Design review of a minibinder against UniProt Q56419

Target sequence: MEGRTLEEVQEEVFKRHGVLVPKKELEDLAKALEEAGLLLTEKVEARLKEEEEKLKRERPMRLAGLSYPEGEREARAFLEAFRASYPGEGEEARVLLMPHLEPSRVPEVYGAALAALEKTPPPERIYLVGVAHRPLKEKAAALPVPFQTPFGPALPDLPALQALDALLPFELFNTPLAFREEHSLELPLFFLKGRFPEARVLPLLVARRSPELGEALKVVLRDFPGLLVLAVDLSHVGPRFGDTPLTRTLAEEARRRDLGFLERLAEGEPEAALAFLGANPTRIDGVEVVASLLPLLRERKGKVLAHRLDLEAPTLSAVGAGTLVL

Starting binder sequence: SMEEKIRELAEKLAKLAQELAELAAQGEDPEELEKKMEEFIRVLLELYELTKEMNNPEAEYWLEMTVELVWEFLDAFREGNVEDAVELLMYIAEAARYLAEALS

The two are predicted to dock like this:
């Protein structure tokens, strides 16, 4: 099918990914659900309850052997290869914005993050803020347990997490299951734990903007200093994301929007960065994180170290990734 | 209004996802299950078309979450992972309820 138009590829991608579901696929789905029956729902509920209880003790690796090596020796070689993919020098970060996109897709962007960490004094703790890919019971959540890595467990900073919980108008420890498969924490954590093996972690997810989280974190960071990491991806464009097929013009526009957003953050103007996106509509999965953390980003100047718009040729889609130090 | 229409469709989508999970659990009415599934897909497509003009970042977030979860649901179904598919219907219902709340 090498001669298909972009429109034909878009239609096929939409059909495959469920936006335009053929009647036959609907019928097959209904039959499969019927065959699953009553036992299946009770079985799923029981499994979810069991997994939730396990997550109250630890969060196991889900992406070892898939996105990064499982063994410690191989994992260290992996880190070094990623650092080498970025030939530049880093800068000290008090705030680091880095991606959570598949690392092999944007190696120099992760390499830029490693370069920044080389210039950053080892923190006592890391505030790792990711994007929830499952519904949370509240606007944000944390999971106060060890996260397993090839470099050993990333231990939670329980005093800082408890202080944060006490300042919020909602329970912070609210949706353990949302962390089970959350790659926006696991992928950045691999790099962070590999570089800072002694740092404790505050693993945080944002689902919906929470000004309260940003205000509370500003207070907590004064008493519990550490590195703030925003683990966010940038533009999402193309049929995989319910958009038109990627063209050269759309790719250039997406890159311009990503860089314009990052540059405004780098000037210490996070409200201007968000307003820039409002005037230039885009799907950026990190917007809720930035909008929640405004008090921590205002007047903090820095530098964009790297950016890539990662092209997915089979889907005519792209995802932006960047590294920003503040 | 356009936002009221979107809110009503989101509430309907959440209800349909909940009902699909419950009907699958009961296993008693295959014709009702098929009817609900067809309606679920049609409501999602209508929501998808209407949301391009939505000026509400929280609602846009939850719609994008819902769409992503539907992609995962269909992948789980095509791979024969029916337990995962049922779990994803529960998440879809929750995401659609949050979408409706964002438009209230």
């Amino acid at each position: 099918m090498e001669g298909r138009t972009l429109e034909e590829v878009q239609e096929e991608v939409f059909k495959r990914h469920g936006v335009l579901v053929p009647k036959k696929e609907l019928e097959d789905l209904a039959k499969a659900l019927e065959e699953a029956g009553l036992l299946l729902t009770e079985k799923v509920e029981a499994r979810l309850k069991e997994e939730e209880e396990k997550l109250k003790r630890e969060r196991p690796m889900r992406l070892a052997g898939l996105s990064y090596p499982e063994g410690e020796r191989e994992a260290r070689a992996f880190l070094e290869a990623f650092r080498a993919s970025y030939p530049g020098e880093g800068e000290e970060a008090r705030v680091l914005l880095m991606p959570h996109l598949e690392p092999s897709r944007v190696p120099e962007v992760y390499g830029a993050a490693l370069a920044a960490l080389e210039k950053t004094p080892p923190p006592e703790r890391i505030y790792l803020v990711g994007v929830a890919h499952r519904p949370l019971k509240e606007k944000a959540a944390a999971l106060p347990v060890p996260f397993q890595t090839p470099f050993g467990p990333a231990l939670p900073d329980l005093p800082a997490l408890q202080a944060l919980d006490a300042l919020l108008p909602f329970e912070l420890f609210n949706t353990p299951l949302a962390f089970r498969e959350e790659h926006s924490l696991e992928l950045p954590l691999f790099f962070l734990k590999g570089r800072f093996p002694e740092a404790r972690v505050l693993p945080l997810l944002v689902a919906r903007r929470s000004p309260e989280l940003g205000e509370a974190l500003k207070v907590v960071l004064r008493d519990f200093p550490g590195l703030l990491v925003l683990a966010v991806d940038l533009s999402h464009v193309g049929p995989r994301f319910g958009d038109t097929p990627l063209t050269r013009t759309l790719a250039e526009e997406a890159r311009r929007r990503d860089l314009g957003f990052l540059e405004r953050l780098a000037e210490g103007e996070p409200e201007a960065a968000l307003a820039f996106l409002g005037a230039n509509p885009t799907r950026i999965d990190g917007v809720e994180v930035v909008a929640s953390l405004l008090p921590l980003l205002r007047e903090r100047k820095g530098k964009v170290l790297a950016h890539r718009l990662d092209l997915e040729a089979p889907t005519l889609s792209a995802v932006g990734a960047g590294t920003l130090v503040l | 209004s356009m936002e009221e229409k979107i809110r009503e469709l989101a509430e309907k989508l959440a209800k349909l996802a909940q009902e699909l999970a419950e009907l699958a659990a009961q296993g008693e009415d295959p014709e009702e299950l098929e009817k609900k599934m067809e309606e679920f897909i049609r409501v999602l497509l209508e929501l998808y078309e209407l949301t391009k003009e939505m000026n509400n970042p929280e609602a846009e977030y939850w719609l994008e979450m819902t769409v992503e979860l539907v992609w995962e649901f269909l992948d789980a179904f095509r791979e024969g992972n029916v337990e995962d598919a049922v779990e994803l219907l529960m998440y879809i219902a929750e995401a659609a309820r949050y979408l409706a709340e964002a438009l209230s």

Every structure and binding outcome here came from computation rather than experiment.

1. Met90, in the binder's fourth helix, lay against target Glu45. The change was Met90Arg, and the predicted hold on the target was neither tighter nor looser. The binder adopted a different pose, in which the arginine found no lasting partner, so the methionine's contribution was hard to judge. The starting design remained the current lead.

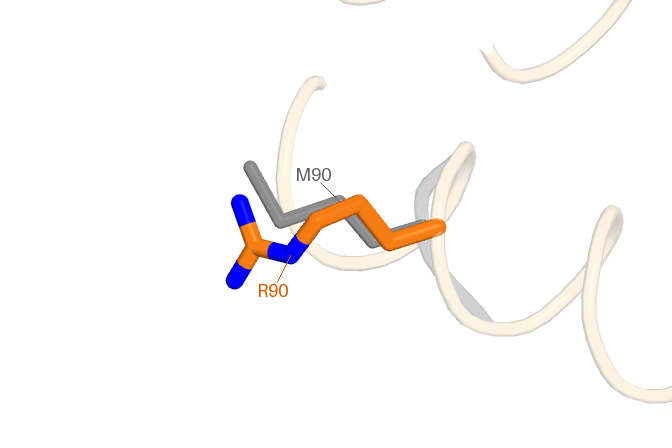
Met90Arg, with the old binder laid onto the new pose, the old side chain gray and the new one orange; target residues, blue in other close-ups, were too distant to draw. Dashes in these pictures mark polar contacts in a single prediction; the text counts only contacts that most of the models share.

2. This design combined Tyr48His in helix 2, Met54Lys in the following loop and Val67Ile in helix 3. Tyr48 had only grazed target Gly242, and the other two had no steady partners. Predicted binding after these substitutions was stronger, and the design became the current lead. In a shifted pose, His48 hydrogen-bonded to the backbone of target Gly242, Ile67 met target Phe241 and Gly242, and binder Lys52 formed a salt bridge with target Asp243. Lys54 made no steady contact. A closer fit to this target loop probably helped, though no single substitution could be credited.

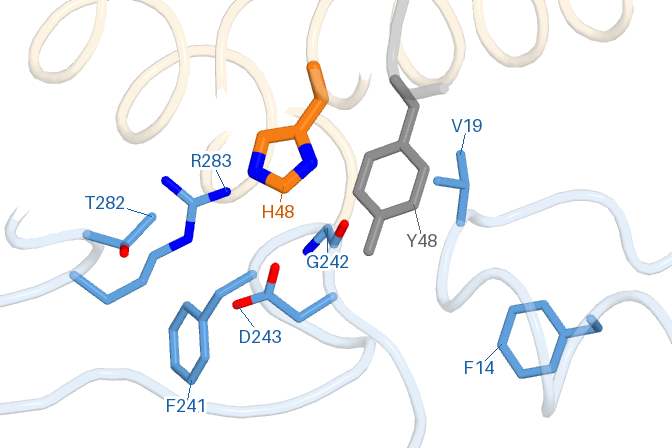
Tyr48His near target Phe241, Gly242, Asp243 and Arg283.

3. Leu33Ile and His48Tyr both altered helix 2, where binder Leu33 had touched the target's own Leu33 and His48 had bonded to target Gly242. The model suggested that the pair left affinity lower than before, and neither was kept. Ile33 reached target Ala30, Leu33 and Glu34, while Tyr48 retained the backbone bond and added target His17. These contacts did not explain the decline, although the pose shifted and binder Glu34 lost its salt bridge to target Lys23.

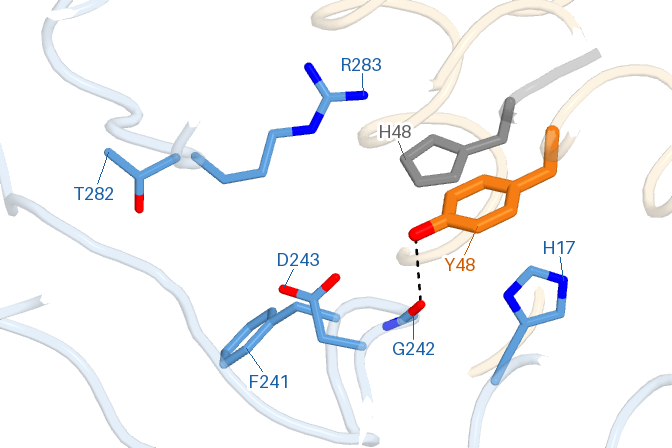
His48Tyr near target His17, Phe241, Gly242 and Asp243.

4. His48Tyr was combined with Lys52Arg in helix 2 and Asn55Asp in the adjoining loop. His48 and Lys52 had held target Gly242 and Asp243, respectively; Asn55 had no regular partner. The modelled interface after these substitutions was plausibly less stable, so the current lead stood. Tyr48 bonded to the backbone of target Phe241 and Gly242, Arg52 preserved the salt bridge, and Asp55 stayed free. The pose shifted, however, and binder Glu34 and Glu38 left target Leu26, so local gains may have cost fit further along the helix.

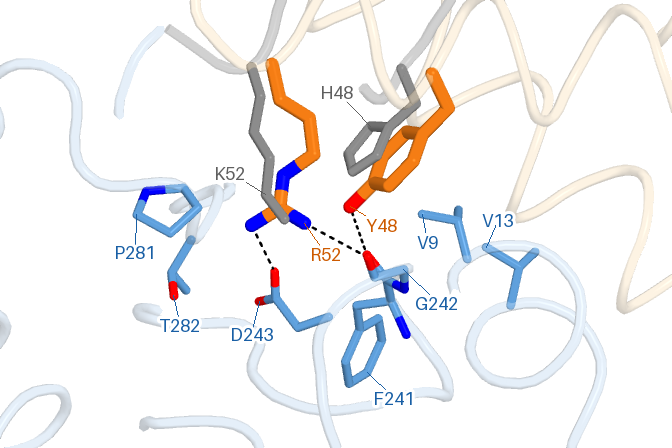
His48Tyr and Lys52Arg with target Val9, Val13, Phe241, Gly242 and Asp243.

5. Ala25Gly removed a methyl group from the binder's first loop, where alanine had brushed target Leu38 and Thr41. Honestly, the mutant looked like an improvement in the prediction, and it became the current lead. Gly25 itself only skimmed the target, but binder Ala24 gained contact with target Leu33, binder Leu33 reached target Ala30, and binder Glu38 paired with target Lys23. Glycine's backbone freedom may have let the loop and adjacent helix settle better.

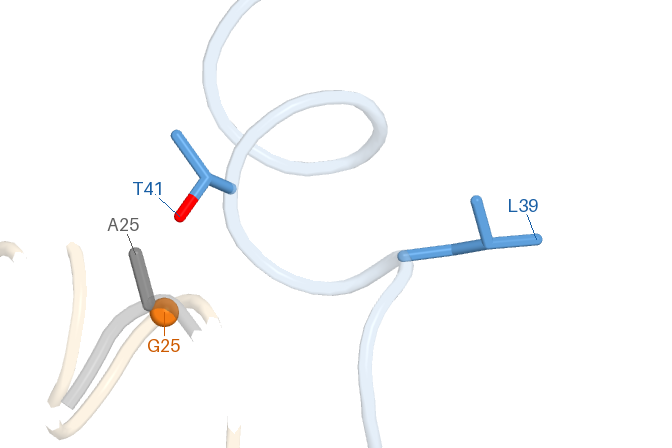
Ala25Gly beside target Leu39 and Thr41.

6. Binder Leu33 had rested against target Ala30 and Leu33, while Glu64 in helix 3 had a salt bridge with target Arg283. The changes were Leu33Ile and Glu64Gln, and the predicted hold was slightly tighter, so both were carried forward. Ile33 touched target Ala30 and Glu34. The neutral Gln64 gave up the bridge and made only glancing contact with target Phe241 and Thr282. That bridge was apparently dispensable, but the source of the small gain was unclear.

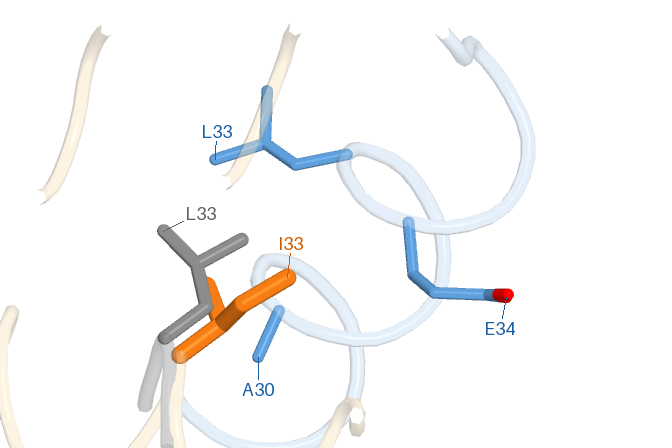
Leu33Ile with target Ala30, Leu33 and Glu34.

7. Tyr98Arg replaced a helix 4 residue that had no steady target contact in the current lead. The model suggested that this left affinity about where it was, and the substitution was not kept. In a shifted pose, Arg98 bonded to the backbone of target Leu136 but also approached target Arg208. Repulsion between the positive charges may have offset the hydrogen bond.

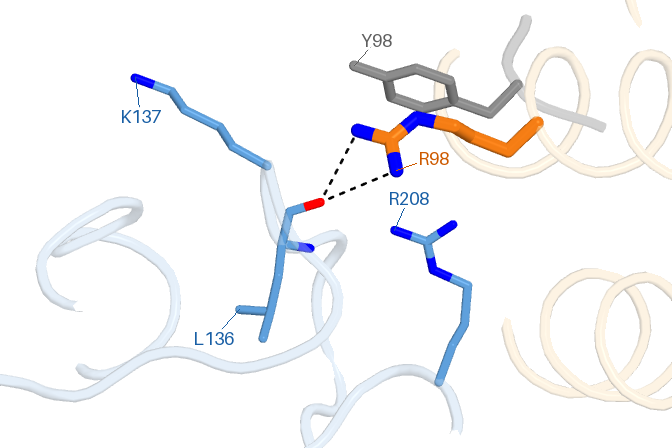
Tyr98Arg near target Leu136, Lys137 and Arg208.

8. His48Tyr was made alone, replacing a histidine that sat against target Gly242 and hydrogen-bonded to target Asp243. The predicted interface was far less stable, and His48 stayed. Tyrosine lost both contacts and merely brushed target Arg16 and Arg283. The pose shifted, as it had in designs 3 and 4. This suggested that the longer ring could not sit beside the target loop without displacing the binder, even in the earlier cases where it found hydrogen bonds.

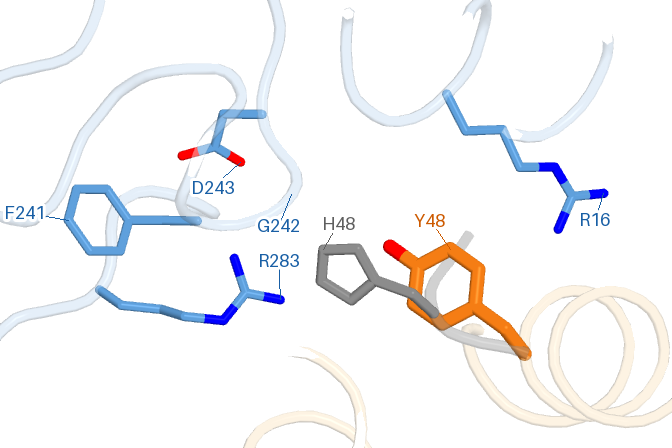
His48Tyr with target Arg16, Gly242, Asp243 and Arg283.

9. Ile33Leu, Thr66Val and Tyr98Arg spanned helices 2, 3 and 4. Of the old residues, only Ile33 had steady contacts, with target Ala30 and Glu34. Computed binding afterward was about the same, leaving the current lead in place. Binder Leu33 met target Ala30 and Leu33, Val66 found no partner, and Arg98 again combined a backbone bond with a nearby like charge. Swapping similar hydrophobic side chains at position 33 seemed simply to trade contacts.

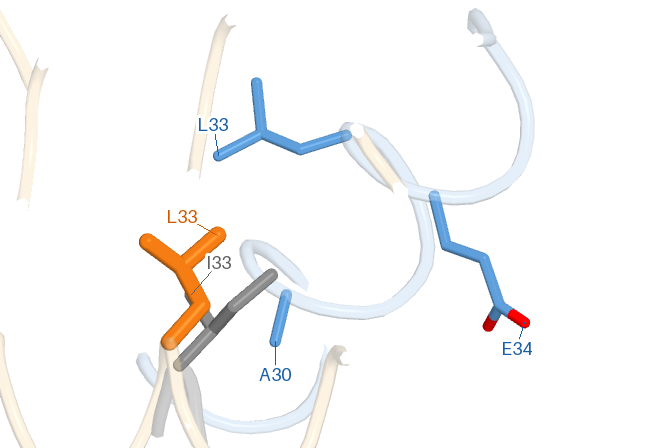
Ile33Leu beside target Ala30, Leu33 and Glu34.

10. Met37Leu in helix 2 came with Glu60Asp in helix 3. Met37 had nestled among target Leu26, Leu29, Ala30 and Leu33, and Glu60 had touched target Thr282. The double mutant looked like a slight improvement in predicted binding and became the current lead. Leu37 kept the same partners, while Asp60 touched target Pro281 instead. The less flexible leucine may have suited this hydrophobic helix face, but its effect could not be separated from that of the shorter acid.

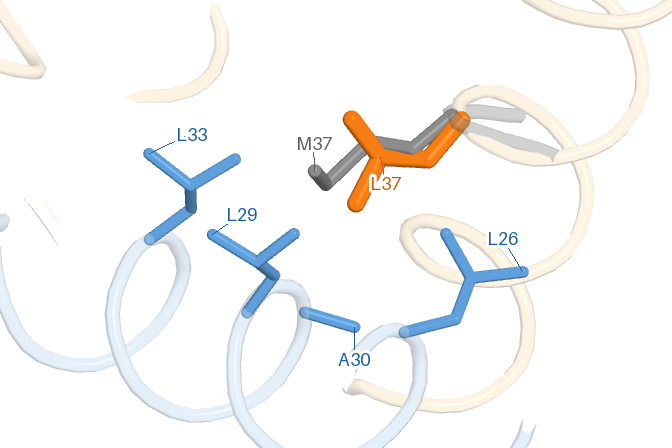
Met37Leu among target Leu26, Leu29, Ala30 and Leu33.

11. Glu34 in binder helix 2 had a salt bridge with target Lys23 but lay close to the like-charged target Glu27. The change was Glu34Lys, and the modelled hold was neither tighter nor looser, so Glu34 was retained. Lys34 bridged to target Glu27 and now met a like charge in target Lys23. With both signs on this surface, either residue probably balanced attraction against repulsion.

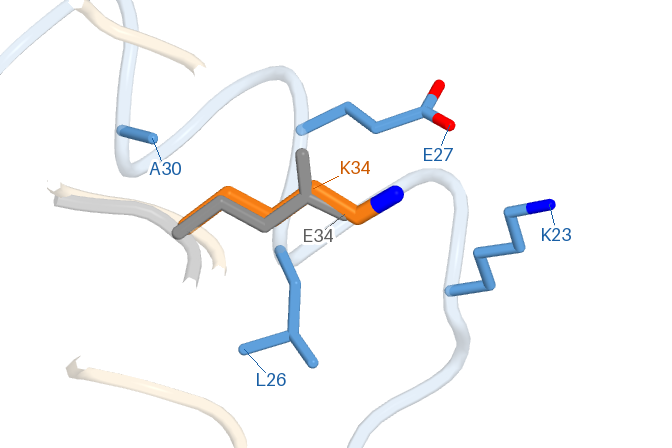
Glu34Lys with target Lys23, Leu26, Glu27 and Ala30.

12. Gln26Asp changed a binder loop residue with no steady partner, and Leu74Met changed a helix 3 residue that touched target Val21. Expected binding after the pair was about the same, and neither was adopted. Asp26 reached target Leu38, and the longer Met74 added target Glu25 and Leu29. Meanwhile, binder Leu23, Ile33 and Leu37 lost contact with target Leu33, which may have cancelled the gains.

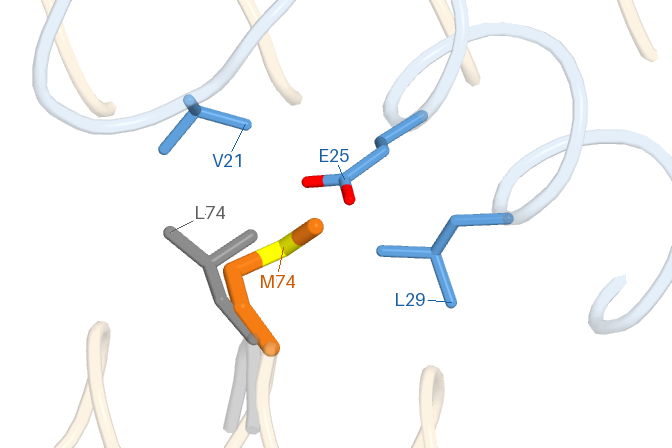
Leu74Met near target Val21, Glu25 and Leu29.

13. Lys52Arg was made alone in helix 2, where lysine had bridged to target Asp243 while lying near target Arg283. The model suggested that affinity stayed about where it was, and the current lead was unchanged. Arg52 kept the bridge, with target Arg4 and Arg16 now also nearby. Either positive side chain apparently served the aspartate, and the larger one offered no advantage in these basic surroundings.

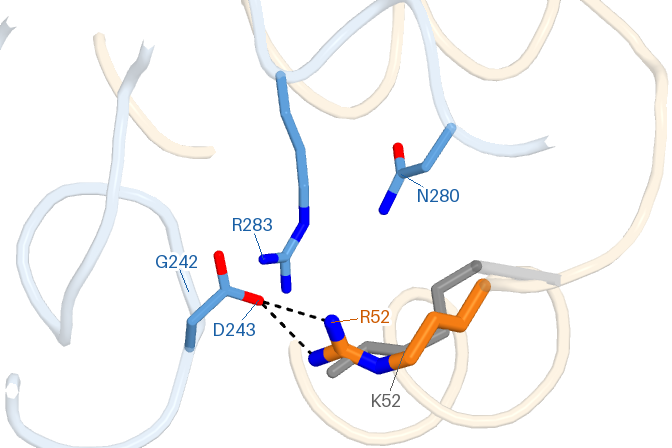
Lys52Arg with target Gly242, Asp243, Asn280 and Arg283.

14. Glu31Asp and Ile33Leu in helix 2 were joined by Tyr98Arg in helix 4. Ile33 had touched target Ala30, Leu33 and Glu34; the other two had no lasting contacts. The computed interface was plausibly as stable as before, and the substitutions were not kept. Leucine retained isoleucine's partners, Asp31 stayed free, and Arg98 again bonded to target Leu136 near target Arg208. The conservative swaps and the arginine's mixed contacts probably amounted to little.

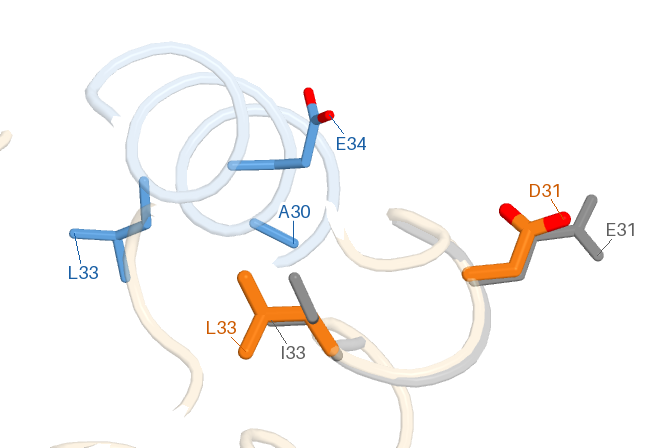
Ile33Leu and Glu31Asp with target Ala30, Leu33 and Glu34.

Design 10 was the best overall, with predicted binding far better than at the start and a confidently modelled interface. It carried Ala25Gly, Leu33Ile, Met37Leu, Tyr48His, Met54Lys, Glu60Asp, Glu64Gln and Val67Ile.

Final binder sequence: SMEEKIRELAEKLAKLAQELAELAGQGEDPEEIEKKLEEFIRVLLELHELTKEKNNPEADYWLQMTIELVWEFLDAFREGNVEDAVELLMYIAEAARYLAEALS

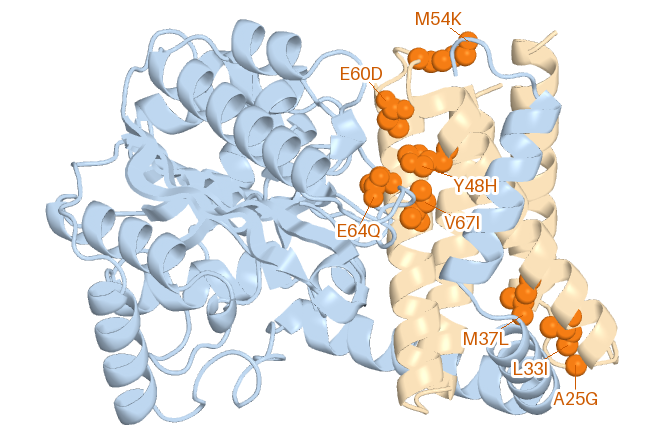
The final complex, with the target pale blue, the binder pale orange and the substituted side chains as orange spheres.

The predictions favored a binder that engaged both the target's Phe241 to Asp243 loop and its hydrophobic helix face from Leu26 to Leu33. At the loop, the clearest preference was for a compact, hydrogen-bonding histidine at binder position 48, accompanied by hydrophobic Ile67 and a positive residue at 52. At the helix face, the favored binder had aliphatic side chains at 33 and 37, with glycine nearby at 25. Binder Tyr61, Trp62, Met65, Trp71 and Phe77 supplied further packing, and Glu72, Glu83 and Glu87 paired with target arginines, though none of these was varied.

The main substitution to avoid was tyrosine at 48. Reversing the charge at 34 or introducing arginine at 52, 90 or 98 brought no predicted benefit, and added local contacts were a poor guide when packing was lost elsewhere.